# Tuning a minibinder against an Algoriphagus heme/steroid binding protein

The target is a predicted heme/steroid binding protein from Algoriphagus, possibly a single domain of it.

Target sequence: MMKVYSKQQLALRNGQDKPEIWVAFQGVIYDVTQSRMWRNGKHYEHWAGQDLTEEFADAPHNTRVFEKFKAIGQLG

Starting minibinder: MEREFRVLEELRDAFRELGTPRALKLARIAQRALRQLRELAEGLPDEIIRRQLARNLEMFADALERLPGSDSPRAREVRAAAEEIVREHQQ

All structures and binding effects here come from computation rather than measurement.

## 1. E42Q and D62E

The first mutant combines E42Q and D62E, and its predicted binding is stronger than the starting design's. Binder position 42 lies in helix 2 and position 62 in helix 3, and neither holds a steady contact with the target before or after. One replacement removes a negative charge and the other lengthens an acidic side chain, but the contacts do not explain the gain. This mutant becomes the incumbent, the best design so far and the base for further replacements.

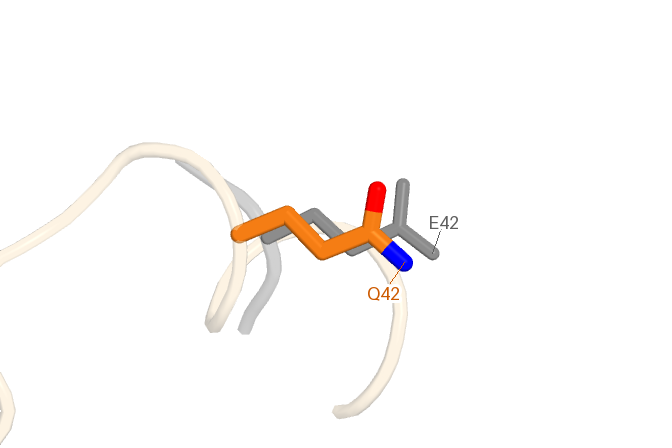
E42Q has no target residue near enough to draw; in the close-ups, old side chains are gray, new ones orange and target residues blue. Only one of the repeated predictions is pictured each time, with dashes for its possible hydrogen bonds; a bond that most other predictions lack is treated as absent in the text.

## 2. R32H and E39A

Together, R32H and E39A are predicted to destabilize the complex severely. In the incumbent's helix 2, R32 packs against the target's E54 and E55 and forms salt bridges with both, while E39 pairs with the target's K7. The mutant yields no reliable bound structure. Histidine is shorter than arginine and mostly neutral, and alanine has no charge, so lost charge pairing is a likely cause, though the blame cannot be divided between them.

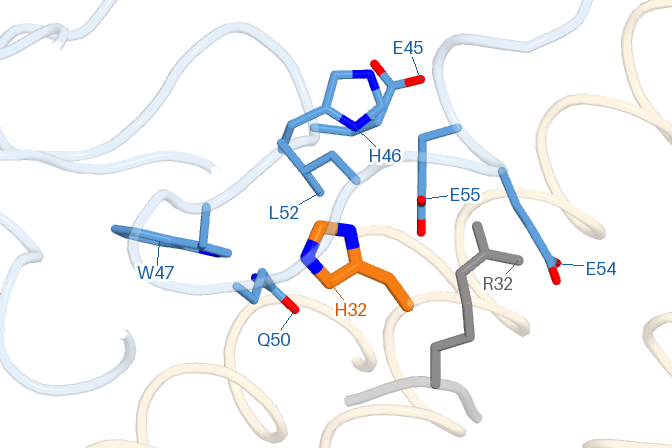
R32H beside target residues E45, H46, W47, Q50, L52, E54 and E55.

## 3. L40I and L44P

With L40I and L44P, predicted affinity falls sharply. The binder's L40, in helix 2, rests on the target's K7, Q8 and A11, whereas isoleucine reaches only K7. In the following loop, L44 lies against the target's Q8, a contact that proline gives up.

The binder gains a salt bridge from R35 to the target's E54 and a hydrogen bond from Q36 to the backbone of the target's D51. These apparently cannot make up for the packing lost along the target's helix.

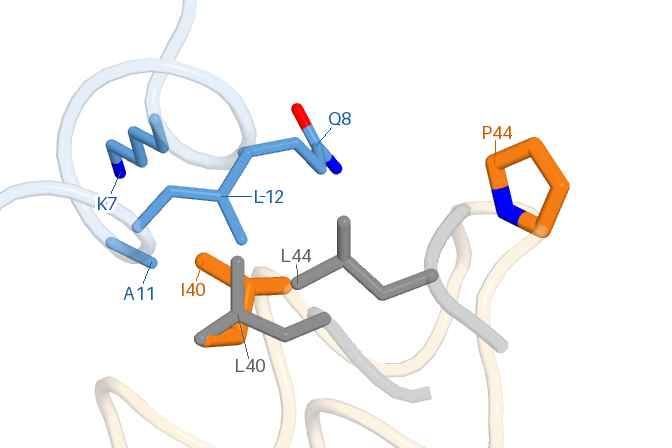
L40I and L44P with the target's K7, Q8, A11 and L12.

## 4. Q36L and L40H

Predicted binding is weaker for Q36L plus L40H. In helix 2, Q36 only grazes the target's G49, Q50 and D51, and leucine there settles against Q50. Histidine at position 40, however, keeps only A11 of the target residues that leucine covered.

Elsewhere, the binder's R32 and R55 gain hydrogen bonds to the target's Q50 and Q16, respectively, and its I48 meets the target's D17, but R32 loses its salt bridge to E54. A flat, polar ring may fit position 40 poorly, although neither replacement is tested alone.

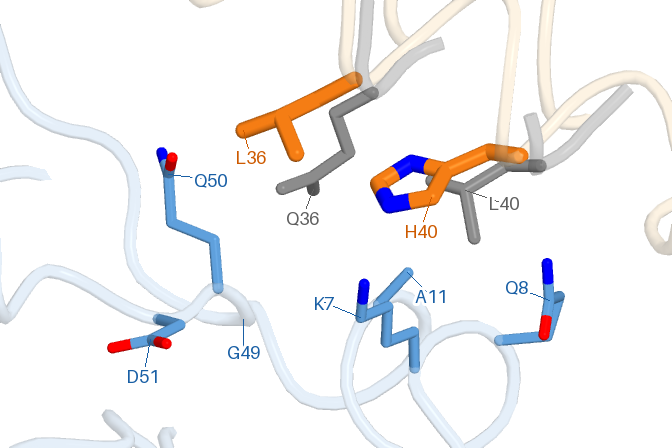
L40H and Q36L among target residues K7, Q8, A11, G49, Q50 and D51.

## 5. Q36L and L44Y

Pairing Q36L with L44Y is predicted to be very damaging. The model cannot place this mutant on the target with confidence. Since the previous mutant still docked with L36, suspicion falls on tyrosine, which may be too bulky where the binder's L44 meets the target's Q8.

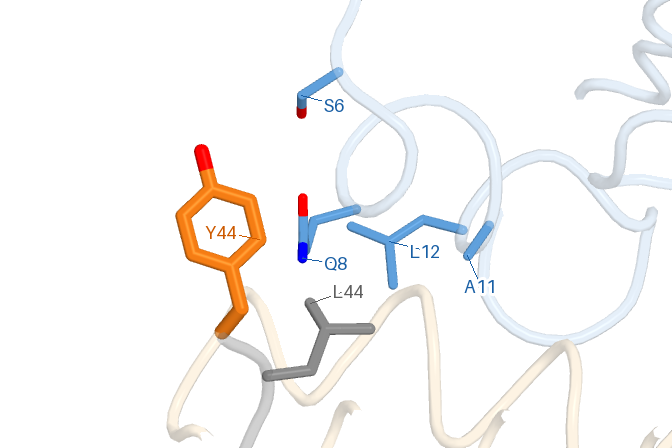
L44Y, overlaid on the earlier design's pose, near the target's S6, Q8, A11 and L12.

## 6. L40Q and M59I

L40Q with M59I makes predicted binding much weaker, and no dependable pose emerges. Glutamine puts a polar amide where leucine covered the target's K7, Q8 and A11. In the binder's helix 3, M59 had fitted against the target's K42, E45 and W47. Isoleucine is also hydrophobic, but it is shorter and branches near the backbone, so it may not follow that surface as flexible methionine does.

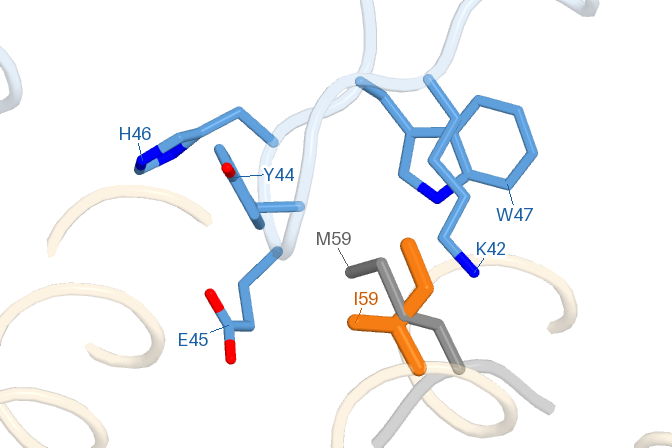
M59I facing the target's K42, Y44, E45, H46 and W47.

## 7. R55K

On its own, R55K lowers predicted affinity. The binder's R55, in helix 3, lies against the target's Q16 and W47 and forms a salt bridge with D17. Lysine keeps the packing and makes a hydrogen bond to Q16, but the salt bridge disappears. Positive charge alone seems insufficient: arginine's longer reach and broad guanidinium group probably let it engage D17 while staying against W47.

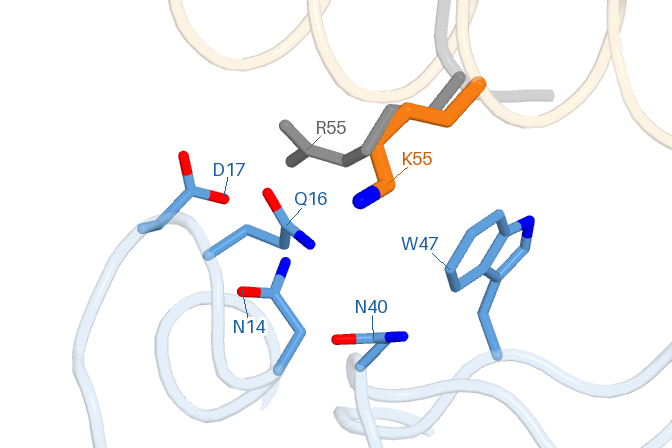
R55K with target residues N14, Q16, D17, N40 and W47.

## 8. L26D and I29R

The replacements L26D and I29R are predicted to destabilize the complex greatly. Both sit in helix 2, where the incumbent's L26 packs against the target's E45, and I29 against E45 and H46. The mutant has no trustworthy docked arrangement. Hydrophobic side chains can cover the carbon-rich parts of charged residues, and this patch may need such cover. Aspartate would also bring a like charge close to E45.

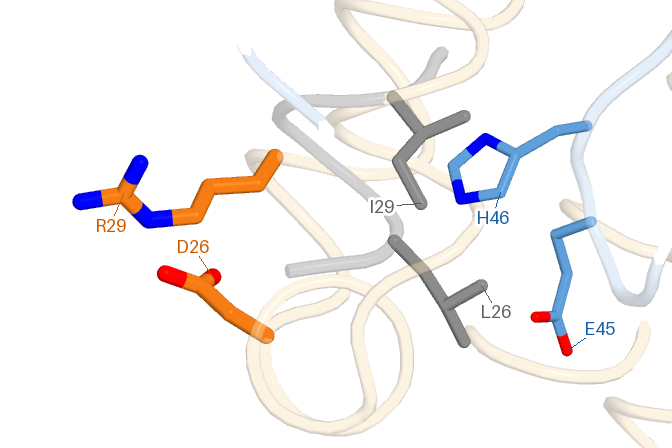
I29R and L26D, laid onto the earlier design's pose, next to the target's E45 and H46.

## 9. Q52I

Q52I alone causes a steep drop in predicted affinity. From helix 3, the binder's Q52 hydrogen-bonds to both the backbone of the target's A11 and its D17. Isoleucine's side chain can make neither bond, and the model no longer finds a convincing complex. The amide appears to be an anchor, satisfying polar groups that a hydrocarbon would leave without partners.

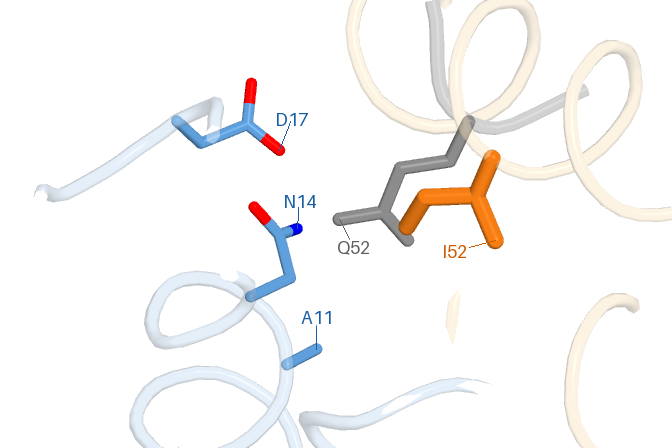
Q52I near the target's A11, N14 and D17.

## 10. L34V and E39D

The combination of L34V and E39D is predicted to be advantageous. Both are in helix 2, where position 34 has no lasting target contact as either leucine or valine. At position 39, aspartate preserves the salt bridge to the target's K7. A shorter acid might hold that pair with less side-chain freedom to lose, but the contacts are unchanged and neither replacement can claim the credit. Both carry forward in the new incumbent.

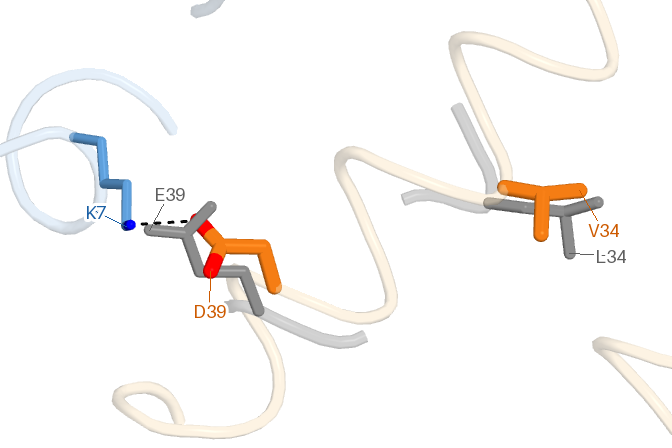
E39D and L34V, with the target's K7.

## 11. L26M and D39E

Predicted binding weakens when L26M is combined with D39E. Methionine still rests on the target's E45, the restored glutamate still pairs with K7, and the binder's R32 gains packing against the target's E54. These contacts offer no clear reason for the decline. It is consistent with a preference for aspartate at position 39, but methionine could equally be responsible.

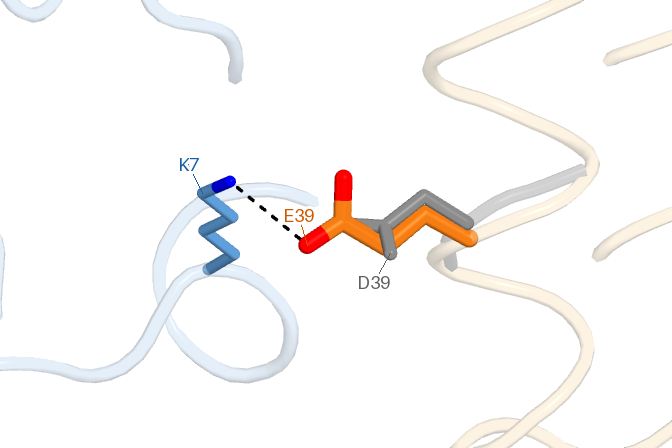
D39E opposite the target's K7.

## 12. G43S

G43S is predicted to destabilize the complex. The binder's G43, at the end of helix 2, only brushes the target's Q8. Serine adds a hydrogen bond to Q8, and the binder's R55 gains one to the target's Q16, so the contacts alone would suggest the opposite result. Glycine often ends helices with backbone angles that other residues find strained, and that may matter more here.

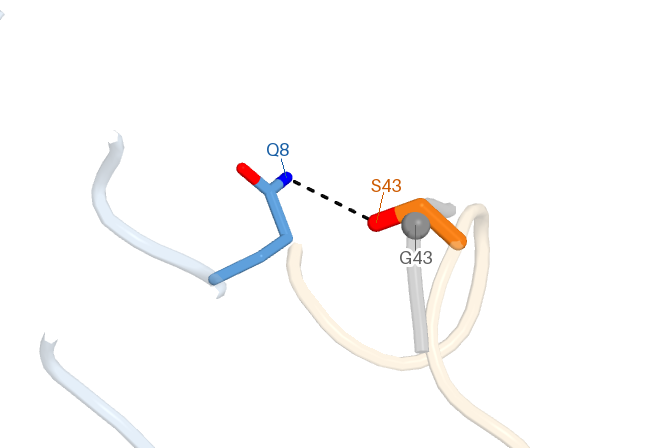
G43S beside the target's Q8.

## 13. E77A

E77A is predicted to be tolerated, leaving binding about the same. This position in the binder's helix 4 makes no stable contact with the target as either residue, which probably explains why its charge matters little. The incumbent keeps E77.

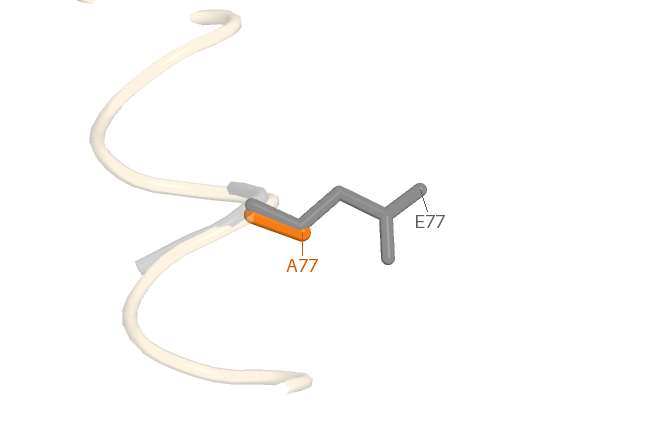
E77A, with no target residue close enough to show.

## 14. Q36R

With Q36R, predicted affinity rises. The incumbent's Q36 packs against the target's Q50, and arginine retains that contact while adding a hydrogen bond to the backbone of G49. Its long side chain and hydrogen-bond donors seem well suited to reaching a carbonyl in this target loop. The gain belongs to this one replacement, and the mutant takes over as incumbent.

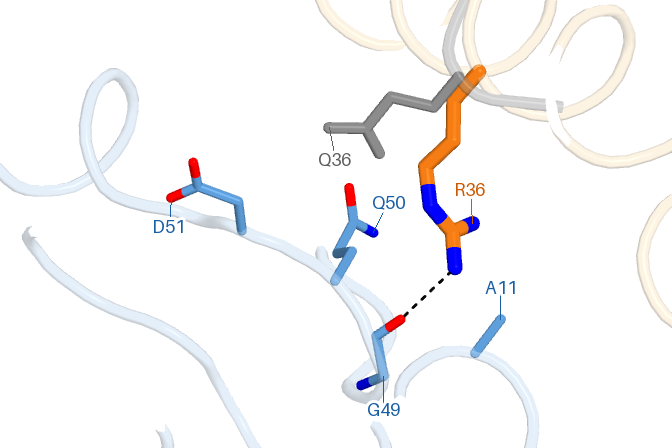
Q36R with the target's A11, G49, Q50 and D51.

## 15. R36E

Reversing the charge with R36E is predicted to be highly damaging. Glutamate abandons the target's G49 and Q50 and forms a salt bridge with K7. The binder's L44 and I48 also gain packing against the target's L12 and D17, respectively. Glutamate cannot donate a hydrogen bond to a backbone carbonyl, and K7 already has a partner in the binder's D39, so the new bridge is probably a poor trade.

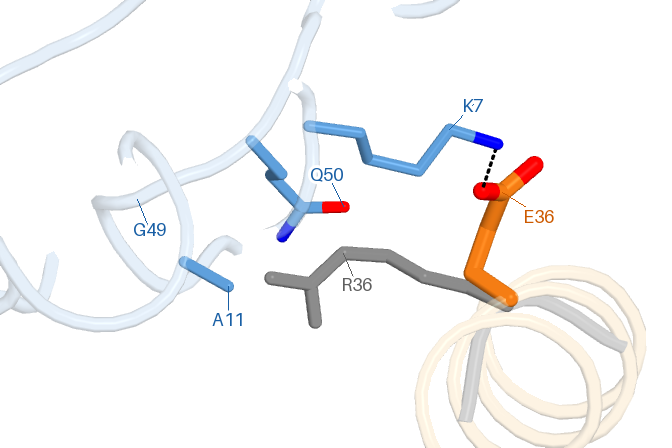
R36E amid target residues K7, A11, G49 and Q50.

## 16. R32V and L44V

Predicted binding is far weaker with R32V and L44V. By now the binder's R32 hydrogen-bonds to the target's Q50 and the D51 backbone, and both packs and forms a salt bridge with E55. Valine keeps only a glancing touch on E55.

At binder position 44, valine still meets the target's Q8. New hydrogen bonds from the binder's R55 and N56 to the target's Q16 and W47, respectively, do not rescue the mutant. Losing the R32 network is the likelier cause, though it is not isolated.

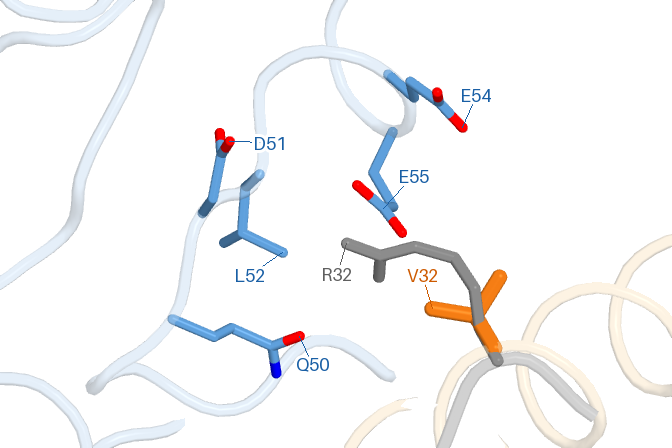
R32V facing the target's Q50, D51, L52, E54 and E55.

## 17. L40Q and R55W

L40Q together with R55W sends predicted affinity far down. Glutamine merely skims the target's K7, Q8, A11 and G49, losing leucine's close fit. Tryptophan still packs against the target's Q16 and W47 but, like lysine earlier, lacks the D17 salt bridge.

The disturbance spreads along helix 2. The binder's R32 and R36 lose their hydrogen bonds to the target backbone and I29 leaves the target's E45, although R32 gains packing on E54 and R36 a hydrogen bond to Q50. This suggests a shift in how the helix sits.

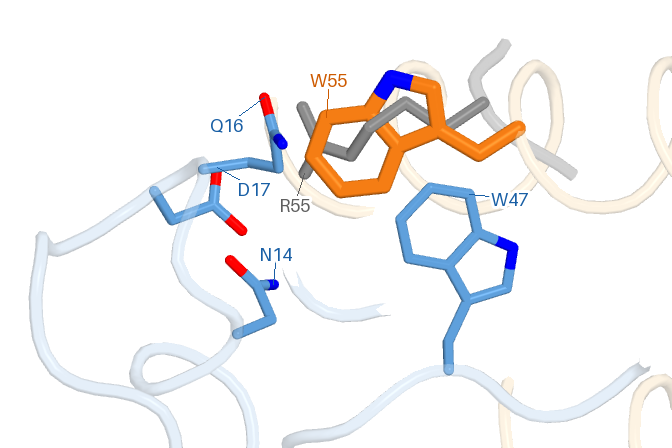
R55W with target residues N14, Q16, D17 and W47.

## 18. I29L and Q52T

I29L and Q52T are predicted to destabilize the complex markedly. Leucine at binder position 29 keeps the target's H46 but trades E45 for E55. Threonine at position 52 loses both of glutamine's hydrogen bonds and scarcely reaches the target's D17. The binder's R32 also loses its bond to the target's D51 backbone. Alongside Q52I, this suggests that position 52 needs length as well as polarity, though I29L may contribute.

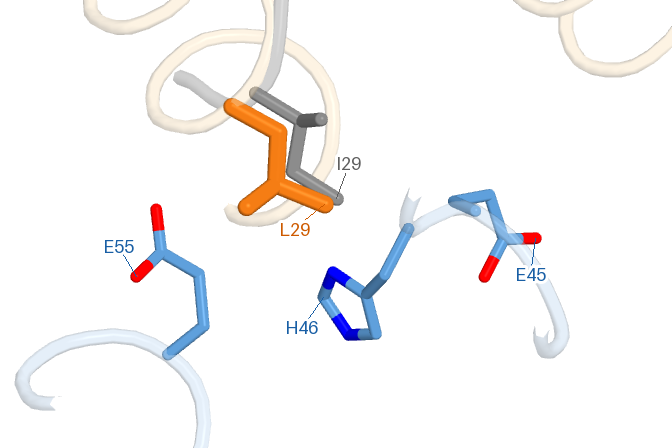
I29L beside the target's E45, H46 and E55.

## What this target wants from a binder

The best design overall is mutant 14, which carries L34V, Q36R, E39D, E42Q and D62E. Its modelled interface is confident, and its predicted binding is much stronger than the starting design's.

Final sequence: MEREFRVLEELRDAFRELGTPRALKLARIAQRAVRRLRDLAQGLPDEIIRRQLARNLEMFAEALERLPGSDSPRAREVRAAAEEIVREHQQ

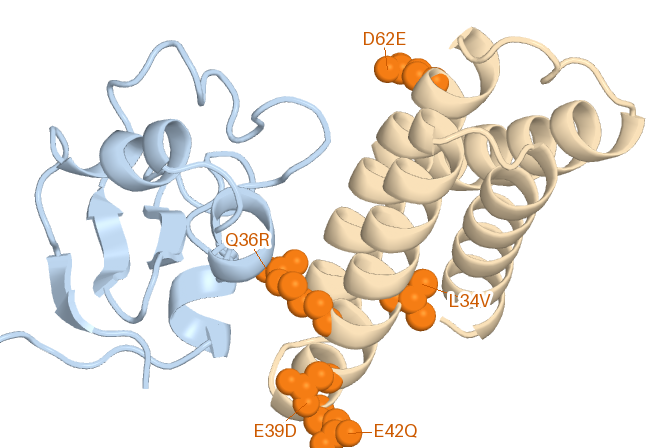
The final complex, with the target pale blue, the binder pale orange and side chains that differ from the start as orange spheres.

The predictions favor long polar side chains from helices 2 and 3 at specific anchor points. Single replacements give the clearest evidence: arginine at binder position 36 for the target's G49 backbone and Q50, glutamine at 52 for the A11 backbone and D17, and arginine at 55 for Q16, D17 and W47. Paired replacements also support arginine at 32 for the target's Q50, D51 and E55, and an acid at 39, here aspartate, for K7. The binder's R22 pairs with the target's E45 but is never varied.

Around these anchors, the predictions favor closely fitted hydrophobic residues, although the evidence comes from pairs. The binder's L26 and I29 cover the target's E45 and H46 patch, L40 covers K7, Q8 and A11, L44 meets Q8, and M59 lies against K42, E45 and W47. The binder's I48, also never varied, packs against the target's L12.

The predictions argue against shortening the anchors, placing an acid at position 36, putting polar or charged groups on the hydrophobic positions, and swapping G43 for serine. An extra hydrogen bond or salt bridge is no guarantee of stronger predicted binding, especially when it comes at the cost of an established contact.